# Substitutions in a nanobody against a bacterial DUF7768 domain-containing protein

The target was a bacterial DUF7768 domain-containing protein: MQRVKVYVATPYAALHCSDEIRAHLAKQIAIKECEKISLANLDPISPVLWLEGKFDEATQREEALQAGLALLKECDYFYESTHPAAAHSKGMRHEREFAMANDIPQIKINADGGVDVCLWM

The starting nanobody, numbered sequentially along its chain, was: ELQLVESGGGLVQAGGSLTVSCAASGRTISDYILGWSRQAPGKERELVAGILKGDLTNYADTVKGRFTISRDNAKNTLYLQMNSLKPEDTAMYYCAAKRNRRGDGTFTYWGQGTQVTVSG

Computed backbone of the complex, before any changes:
């Protein structure tokens, strides 16, 4: 029954923490952002959660990025986390550029829980 | 090929309500991102409302709370319900569409427009 898929882009490498803590923190951020999407009656697709444990972060970063972009290509919408580290995330910038090139609209979640779609003319 | 035809424009008093419609043919609208744009004399065209997959919507701040975009896929028709109309809402209203997923990222299908004039 899930028809509307939202790619949930969250920071990972841009998090200011030790390597041991980074995976846990990235996972918790992804879970929290996915909960927002679920509450809006949309189907969250997080590359952090979907690809957990499938790539070595030190040696397979490009493969992980490409797998994430493959997930994004199958989504209806693109959502960017408002977490402070997102502003400096090169991975999230790549995802944003890919979404724009593939005409995947971006959404935002308002303070009241409402969903706005970013349209351009 | 998708074709769009607007109707329902007219003269209305300030504070009144009006619904404009956009009949689509050639393709089903369910596969498209749809919108209403308007252009007043001497002004640039502006998107006032959009509706996308899952009936997610977007509104210009100037119409939020007063205008409602909707569609009826069975009738292949897009609607804009305009309430609490103001003289500054006077414009030619255009129905617009673009394909989901792929394309140039801009609205590529346009109707010829329907005039809405708000007096008083």
């Amino acid at each position: 029954m899930q028809r509307v898929k939202v790619y949930v882009a969250t920071p990972y490498a841009a998090l200011h923490c030790s390597d041991e803590i980074r995976a846990h923190l990235a996972k918790q951020i992804a879970i929290k952002e996915c909960e927002k999407i679920s509450l809006a009656n949309l189907d969250p697709i997080s590359p952090v959660l979907w690809l957990e444990g499938k790539f070595d972060e030190a040696t397979q970063r490009e493969e992980a990025l490409q797998a994430g972009l493959a997930l994004l290509k199958e989504c209806d919408y693109f959502y960017e986390s408002t977490h402070p580290a997102a502003a400096h995330s090169k991975g999230m910038r790549h995802e944003r550029e890919f979404a724009m090139a593939n005409d995947i609209p971006q959404i935002k979640i308002n303070a009241d829980g409402g969903v706005d779609v970013c349209l351009w003319m | 090929e998708l074709q769009l035809v607007e109707s329902g424009g007219g003269l209305v008093q300030a504070g009144g309500s009006l619904t404009v419609s956009c009949a689509a043919s050639g393709r089903t609208i369910s596969d498209y991102i749809l919108g209403w744009s308007r252009q007043a004399p001497g002004k640039e065209r502006e998107l006032v409302a959009g509706i996308l997959k899952g009936d997610l919507t977007n509104y210009a701040d100037t119409v939020k709370g007063r205008f409602t975009i909707s569609r009826d896929n069975a009738k292949n028709t897009l609607y804009l319900q305009m309430n609490s109309l103001k003289p500054e809402d006077t414009a030619m209203y255009y129905c617009a569409a673009k394909r989901n997923r792929r394309g140039d990222g801009t609205f590529t299908y346009w109707g010829q427009g329907t005039q809405v004039t708000v007096s008083g």

All structures and binding changes described here were computed, not measured.

## 1. R102S

The R102S variant was predicted to outperform the starting nanobody in binding. In the binder's CDR3 loop, R102 had held a positive charge close to another, on target K73. Serine removed that pairing and made a hydrogen bond from its backbone to target D103. Relief of repulsion, the new bond or both may explain the gain. This variant became the reference, the best design so far and the base for further substitutions.

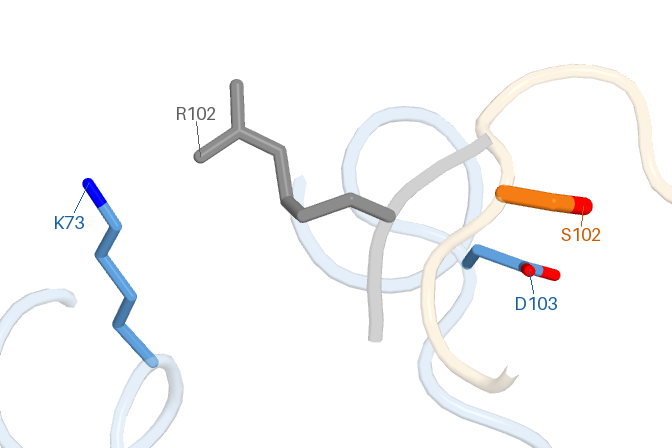
R102S, with the old side chain in gray, the new one in orange, and target K73 and D103 in blue. Throughout, dashed lines are the polar contacts of just the one model drawn; a bond that most other predictions lack is treated as absent in the text.

## 2. R101N

In brief, predicted binding with R101N was far worse. R101, also in CDR3, had hydrogen-bonded to the backbone of target K73 and C75, rested against target I104, and used its own backbone to bond to target D103. Asparagine only grazed target C75, D103 and I104. It can donate hydrogen bonds too, but was probably too short to reach arginine's partners. The reference kept R101.

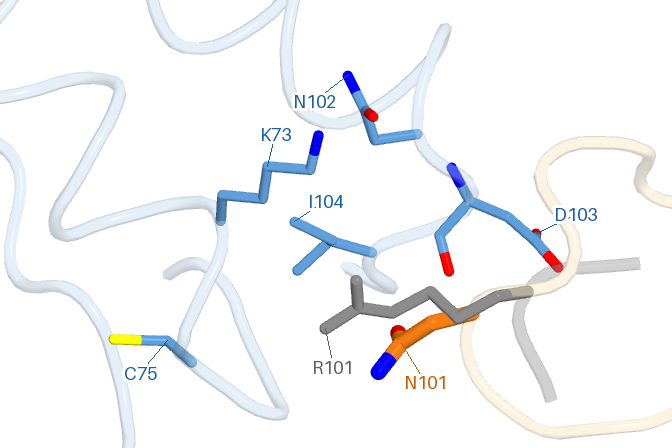
R101N with target K73, C75, N102, D103 and I104.

## 3. K53Y

With K53Y present, modelled binding appeared diminished. In the binder's CDR2 loop, K53 had lain against target D76 and formed a salt bridge with it. Tyrosine still touched D76, kept the backbone hydrogen bond to target Y77 and added contact with target V4. Being uncharged, it could not form the salt bridge, and the extra packing apparently fell short of replacing it. Lysine stayed.

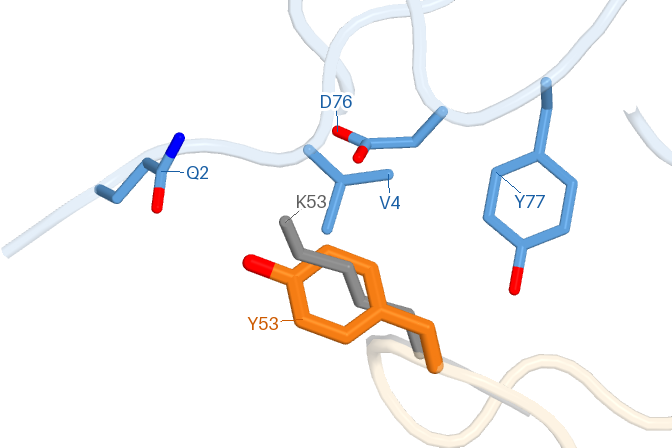
K53Y with target Q2, V4, D76 and Y77.

## 4. L56Y

Once the binder acquired L56Y, the complex was predicted to be far less stable. L56 in CDR2 had nestled against target Y77, V115 and V117, a largely hydrophobic patch well suited to leucine. The tyrosine variant could not be placed on the target with confidence, so its contacts were uncertain. A rigid ring with a polar tip may simply have fitted the patch poorly. The reference was unchanged.

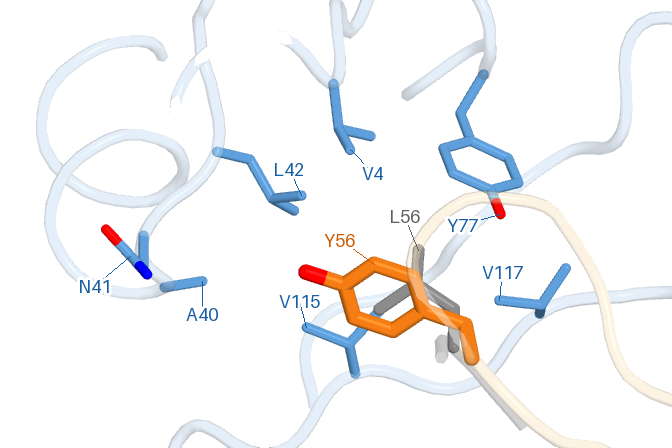
L56Y with target residues including V4, L42, Y77, V115 and V117.

## 5. L56M

L56M was expected to lower affinity for the target. Methionine met the same target residues as leucine, Y77, V115 and V117, while nearby binder N58 lost its packing against V117. Hydrophobic character alone therefore seemed insufficient. Leucine's branched shape may have fitted better than the longer, more flexible methionine, and the substitution was dropped.

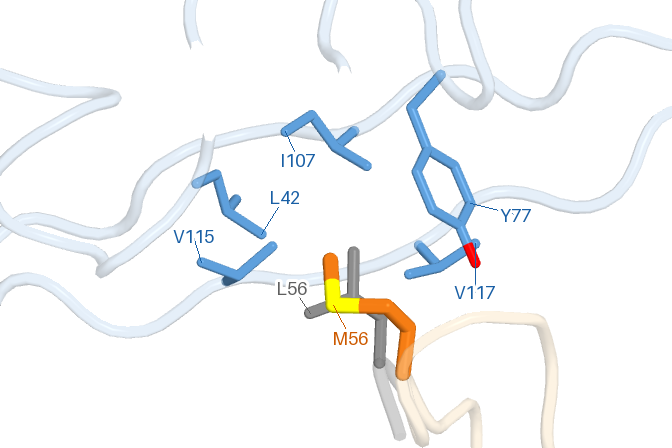
L56M with target L42, Y77, I107, V115 and V117.

## 6. L52F

The L52F variant probably bound more strongly, according to the prediction. L52 in CDR2 had contacted target Y77, P105, V117 and L119, and phenylalanine kept all of these except P105. Since it gained no partner, the contacts alone did not explain the improvement, although a broad aromatic ring may have covered this hydrophobic surface more snugly. The new reference carried R102S and L52F.

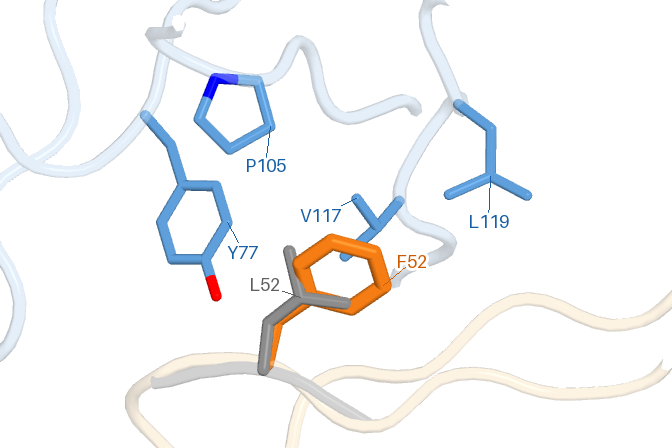
L52F with target Y77, P105, V117 and L119.

## 7. D104P

Predicted binding of the D104P variant paralleled that of the reference. Binder D104 in CDR3 had only brushed target M121, and proline made similarly faint contact with target M100, A101 and D103. Elsewhere, binder framework residue L47 gained packing against target W120, without evident benefit. Position 104 seemed too peripheral for its charge to matter much, and the substitution was not kept.

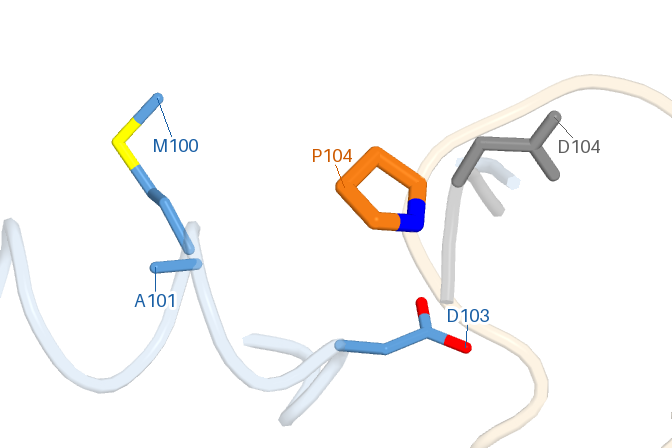
D104P with target M100, A101 and D103.

## 8. L56M

The short verdict on L56M, now alongside F52, was far worse predicted binding. Leucine had contacted target Y77, V115 and V117. Methionine kept Y77 and V115 and reached target L42 and I107, but lost V117. Both methionine variants thus gave up some packing on V117, earlier through binder N58 and here directly, which may explain why both suffered. L56 remained.

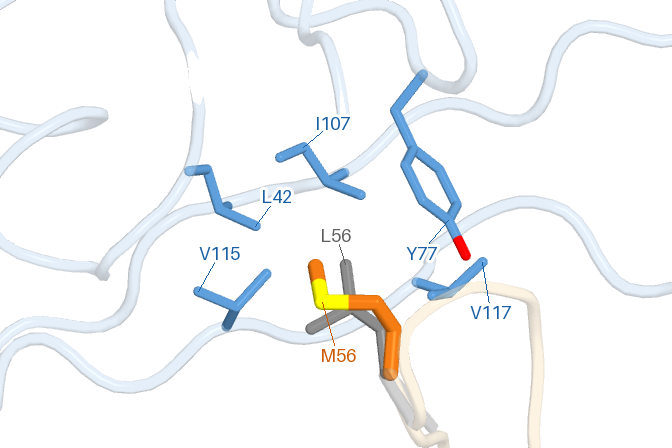
L56M with target L42, Y77, I107, V115 and V117.

## 9. G103L

In the presence of G103L, computed binding appeared essentially unaffected. Binder G103 in CDR3 had scarcely reached target D103, and leucine found no consistent partner. Neighbouring binder S102 gained a hydrogen bond to target D103, with no clear advantage. The added hydrophobic side chain presumably offered little because it had no target surface to bury against. Glycine was retained.

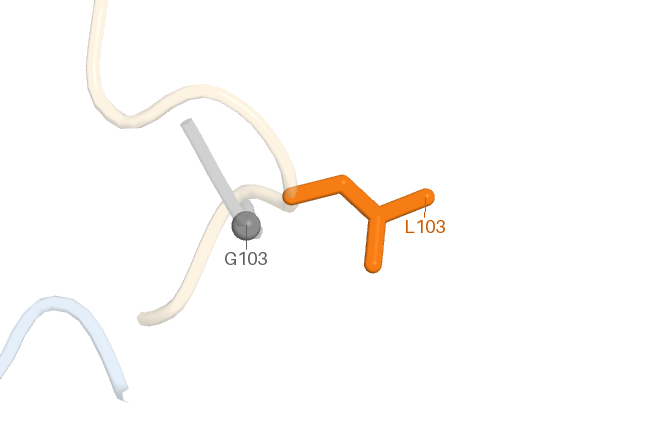
G103L, with no target residue close enough to be drawn.

## 10. K53A

With K53A in the binder, the modelled complex was less stable. Alanine lay against target D76 and Y77 and preserved the backbone hydrogen bond to Y77, but the salt bridge to D76 was gone. Binder S102 also lost its backbone bond to target D103. Large tyrosine and small alanine had now both fallen short, suggesting that lysine's charge was what mattered. The reference kept K53.

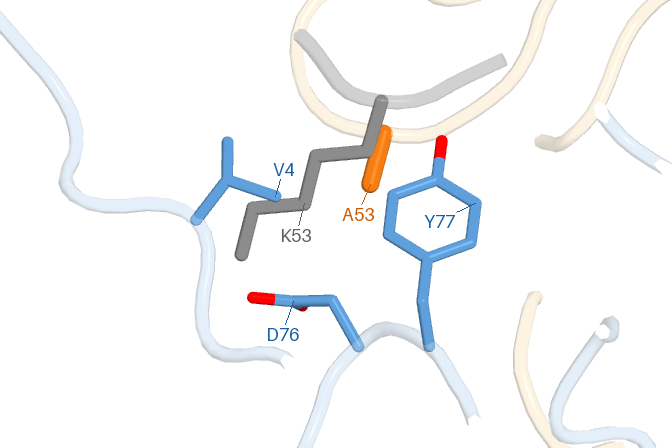
K53A with target V4, D76 and Y77.

## 11. G54S

G54S was expected to lower affinity sharply. G54 in CDR2 had only skimmed target V4, whereas serine packed against it, so the contacts gave no clear reason for so large a loss. Glycine can adopt backbone angles that are unfavorable for other residues, and the loop may have needed that freedom to position binder K53 and L56. The substitution was not carried forward.

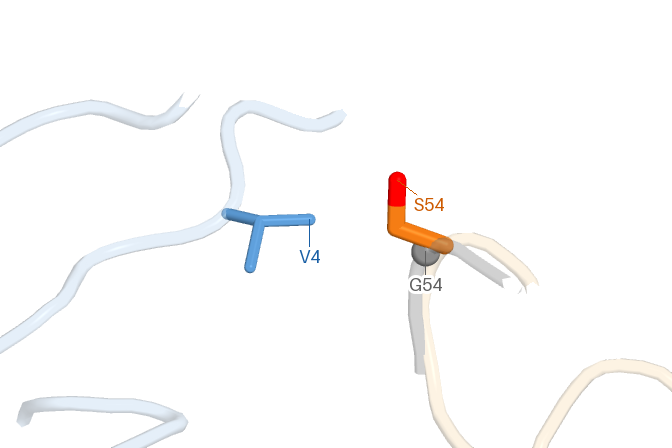
G54S with target V4.

## 12. R101A

The R101A variant probably bound less strongly, by the computed estimate. Arginine's hydrogen bonds to the backbone of target K73 and C75 disappeared, as did its packing against target I104. Alanine touched target P105 instead, the binder shifted on the target, and binder F52 lost contact with target L119. This suggested that R101 helped set the orientation of the whole nanobody, and it stayed in the reference.

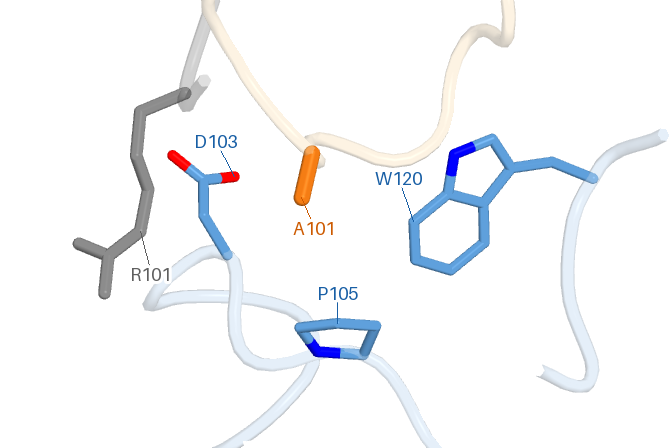
R101A, with the old binder laid onto the new pose beside target D103, P105 and W120.

## 13. T57W

The T57W variant underperformed the reference in predicted binding. T57 in CDR2 had made a backbone-to-backbone hydrogen bond with target V117. Tryptophan lost it and made only glancing contact with target V115 and V117, although binder S102 gained a hydrogen bond to target D103. Even a backbone bond can depend on the side chain, and here the bulky ring may have disturbed the alignment of the two chains. Threonine was kept.

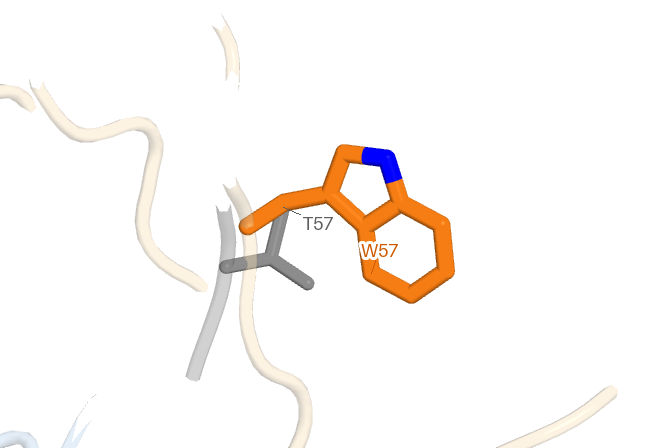
T57W, with no target residue near enough to be drawn.

## 14. N58S

In a word, the prediction for N58S was better. N58 in CDR2 had packed against target V117 and hydrogen-bonded to its backbone. Serine preserved both interactions and also touched target L119. Its smaller side chain may have let the binder settle closer while still supplying a hydrogen-bonding group. N58S joined R102S and L52F in the reference.

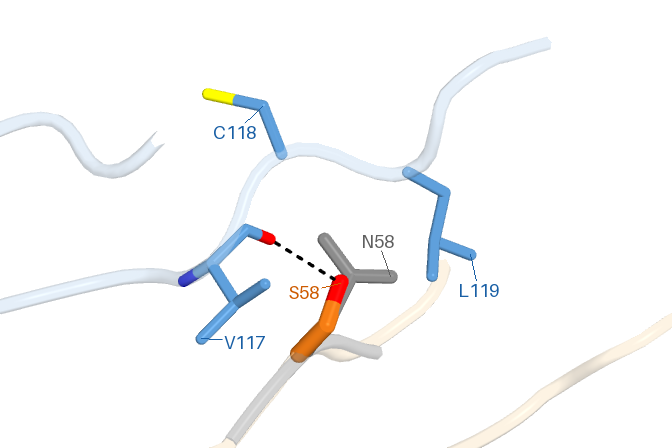
N58S with target V117, C118 and L119.

## 15. R101E

With R101E present, predicted binding appeared greatly diminished. Binder R101 had bonded to the backbone of target K73 and C75, made a backbone bond to target D103 and lain against target I104. Glutamate held no lasting contact with the target. Its carboxylate cannot donate hydrogen bonds to backbone carbonyls, and its negative charge may also have been unwelcome near target D76 and D103. Arginine remained.

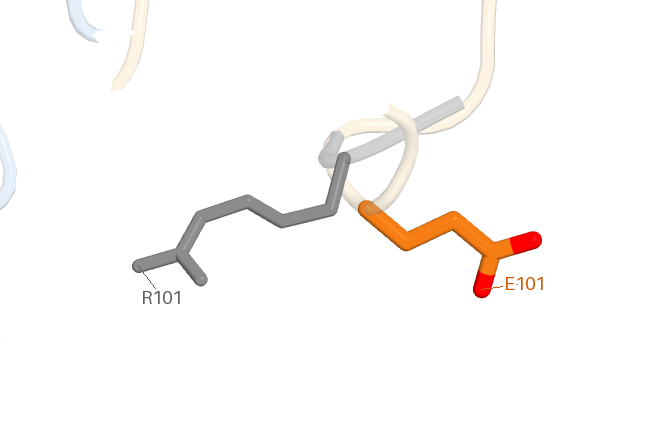
R101E, with the old binder laid onto the new pose and no target residue close enough to be drawn.

## 16. D104P

When the S58-containing reference acquired D104P, the complex was predicted to be about as stable as before. Binder D104 had no persistent target contact, and proline only brushed target M100 and D103. As in the earlier proline variant, this part of CDR3 seemed to contribute little, and the reference was unchanged.

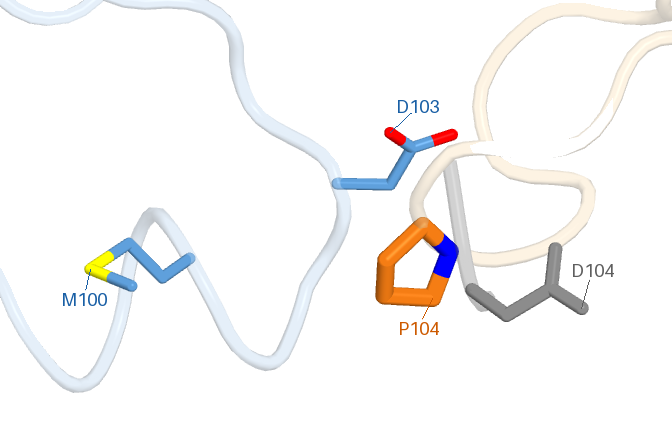
D104P with target M100 and D103.

## The best design and what the target wants

The best design carried L52F, N58S and R102S. It was predicted to bind far better than the starting nanobody, with moderate confidence in its modelled interface.

Its sequence was: ELQLVESGGGLVQAGGSLTVSCAASGRTISDYILGWSRQAPGKERELVAGIFKGDLTSYADTVKGRFTISRDNAKNTLYLQMNSLKPEDTAMYYCAAKRNRSGDGTFTYWGQGTQVTVSG

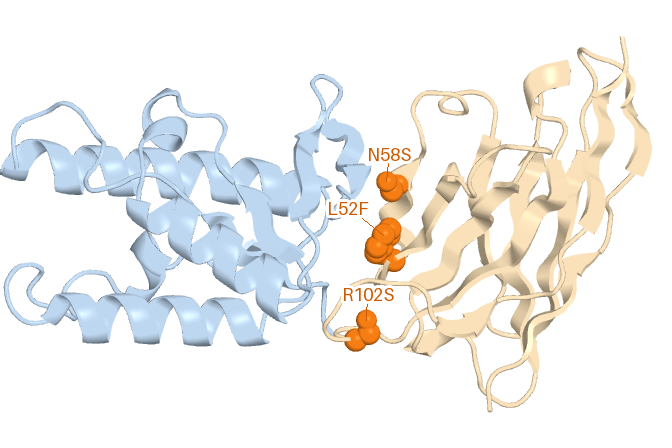
The final complex, with the target in pale blue, the binder in pale orange, and the side chains introduced by L52F, N58S and R102S as orange spheres.

The predictions favored a CDR2 that covered the hydrophobic surface around target Y77, V115, V117 and L119. Phenylalanine was preferred to leucine at binder position 52, and leucine to methionine or tyrosine at 56, while framework L47 added contact with target L119. Polar interactions bordered this packing: positively charged binder K53 paired with target D76, and binder T57 and the small, polar S58 bonded to the backbone of target V117. Glycine was preferred to serine at binder position 54.

In CDR3, the predictions favored arginine at 101, long enough to donate hydrogen bonds to the backbone of target K73 and C75. At 102 they favored a small, neutral serine, whose backbone bonded to target D103. Binder K98 formed a salt bridge with that same aspartate, although neither K98 nor L47 was varied. Binder positions 103 and 104 tolerated the substitutions tried but gained nothing from them.

On this computed evidence, a binder should avoid a positive charge at 102 beside target K73, loss of the charge at 53, replacement of R101 or G54, methionine at 56, and bulky aromatic side chains at 56 or 57.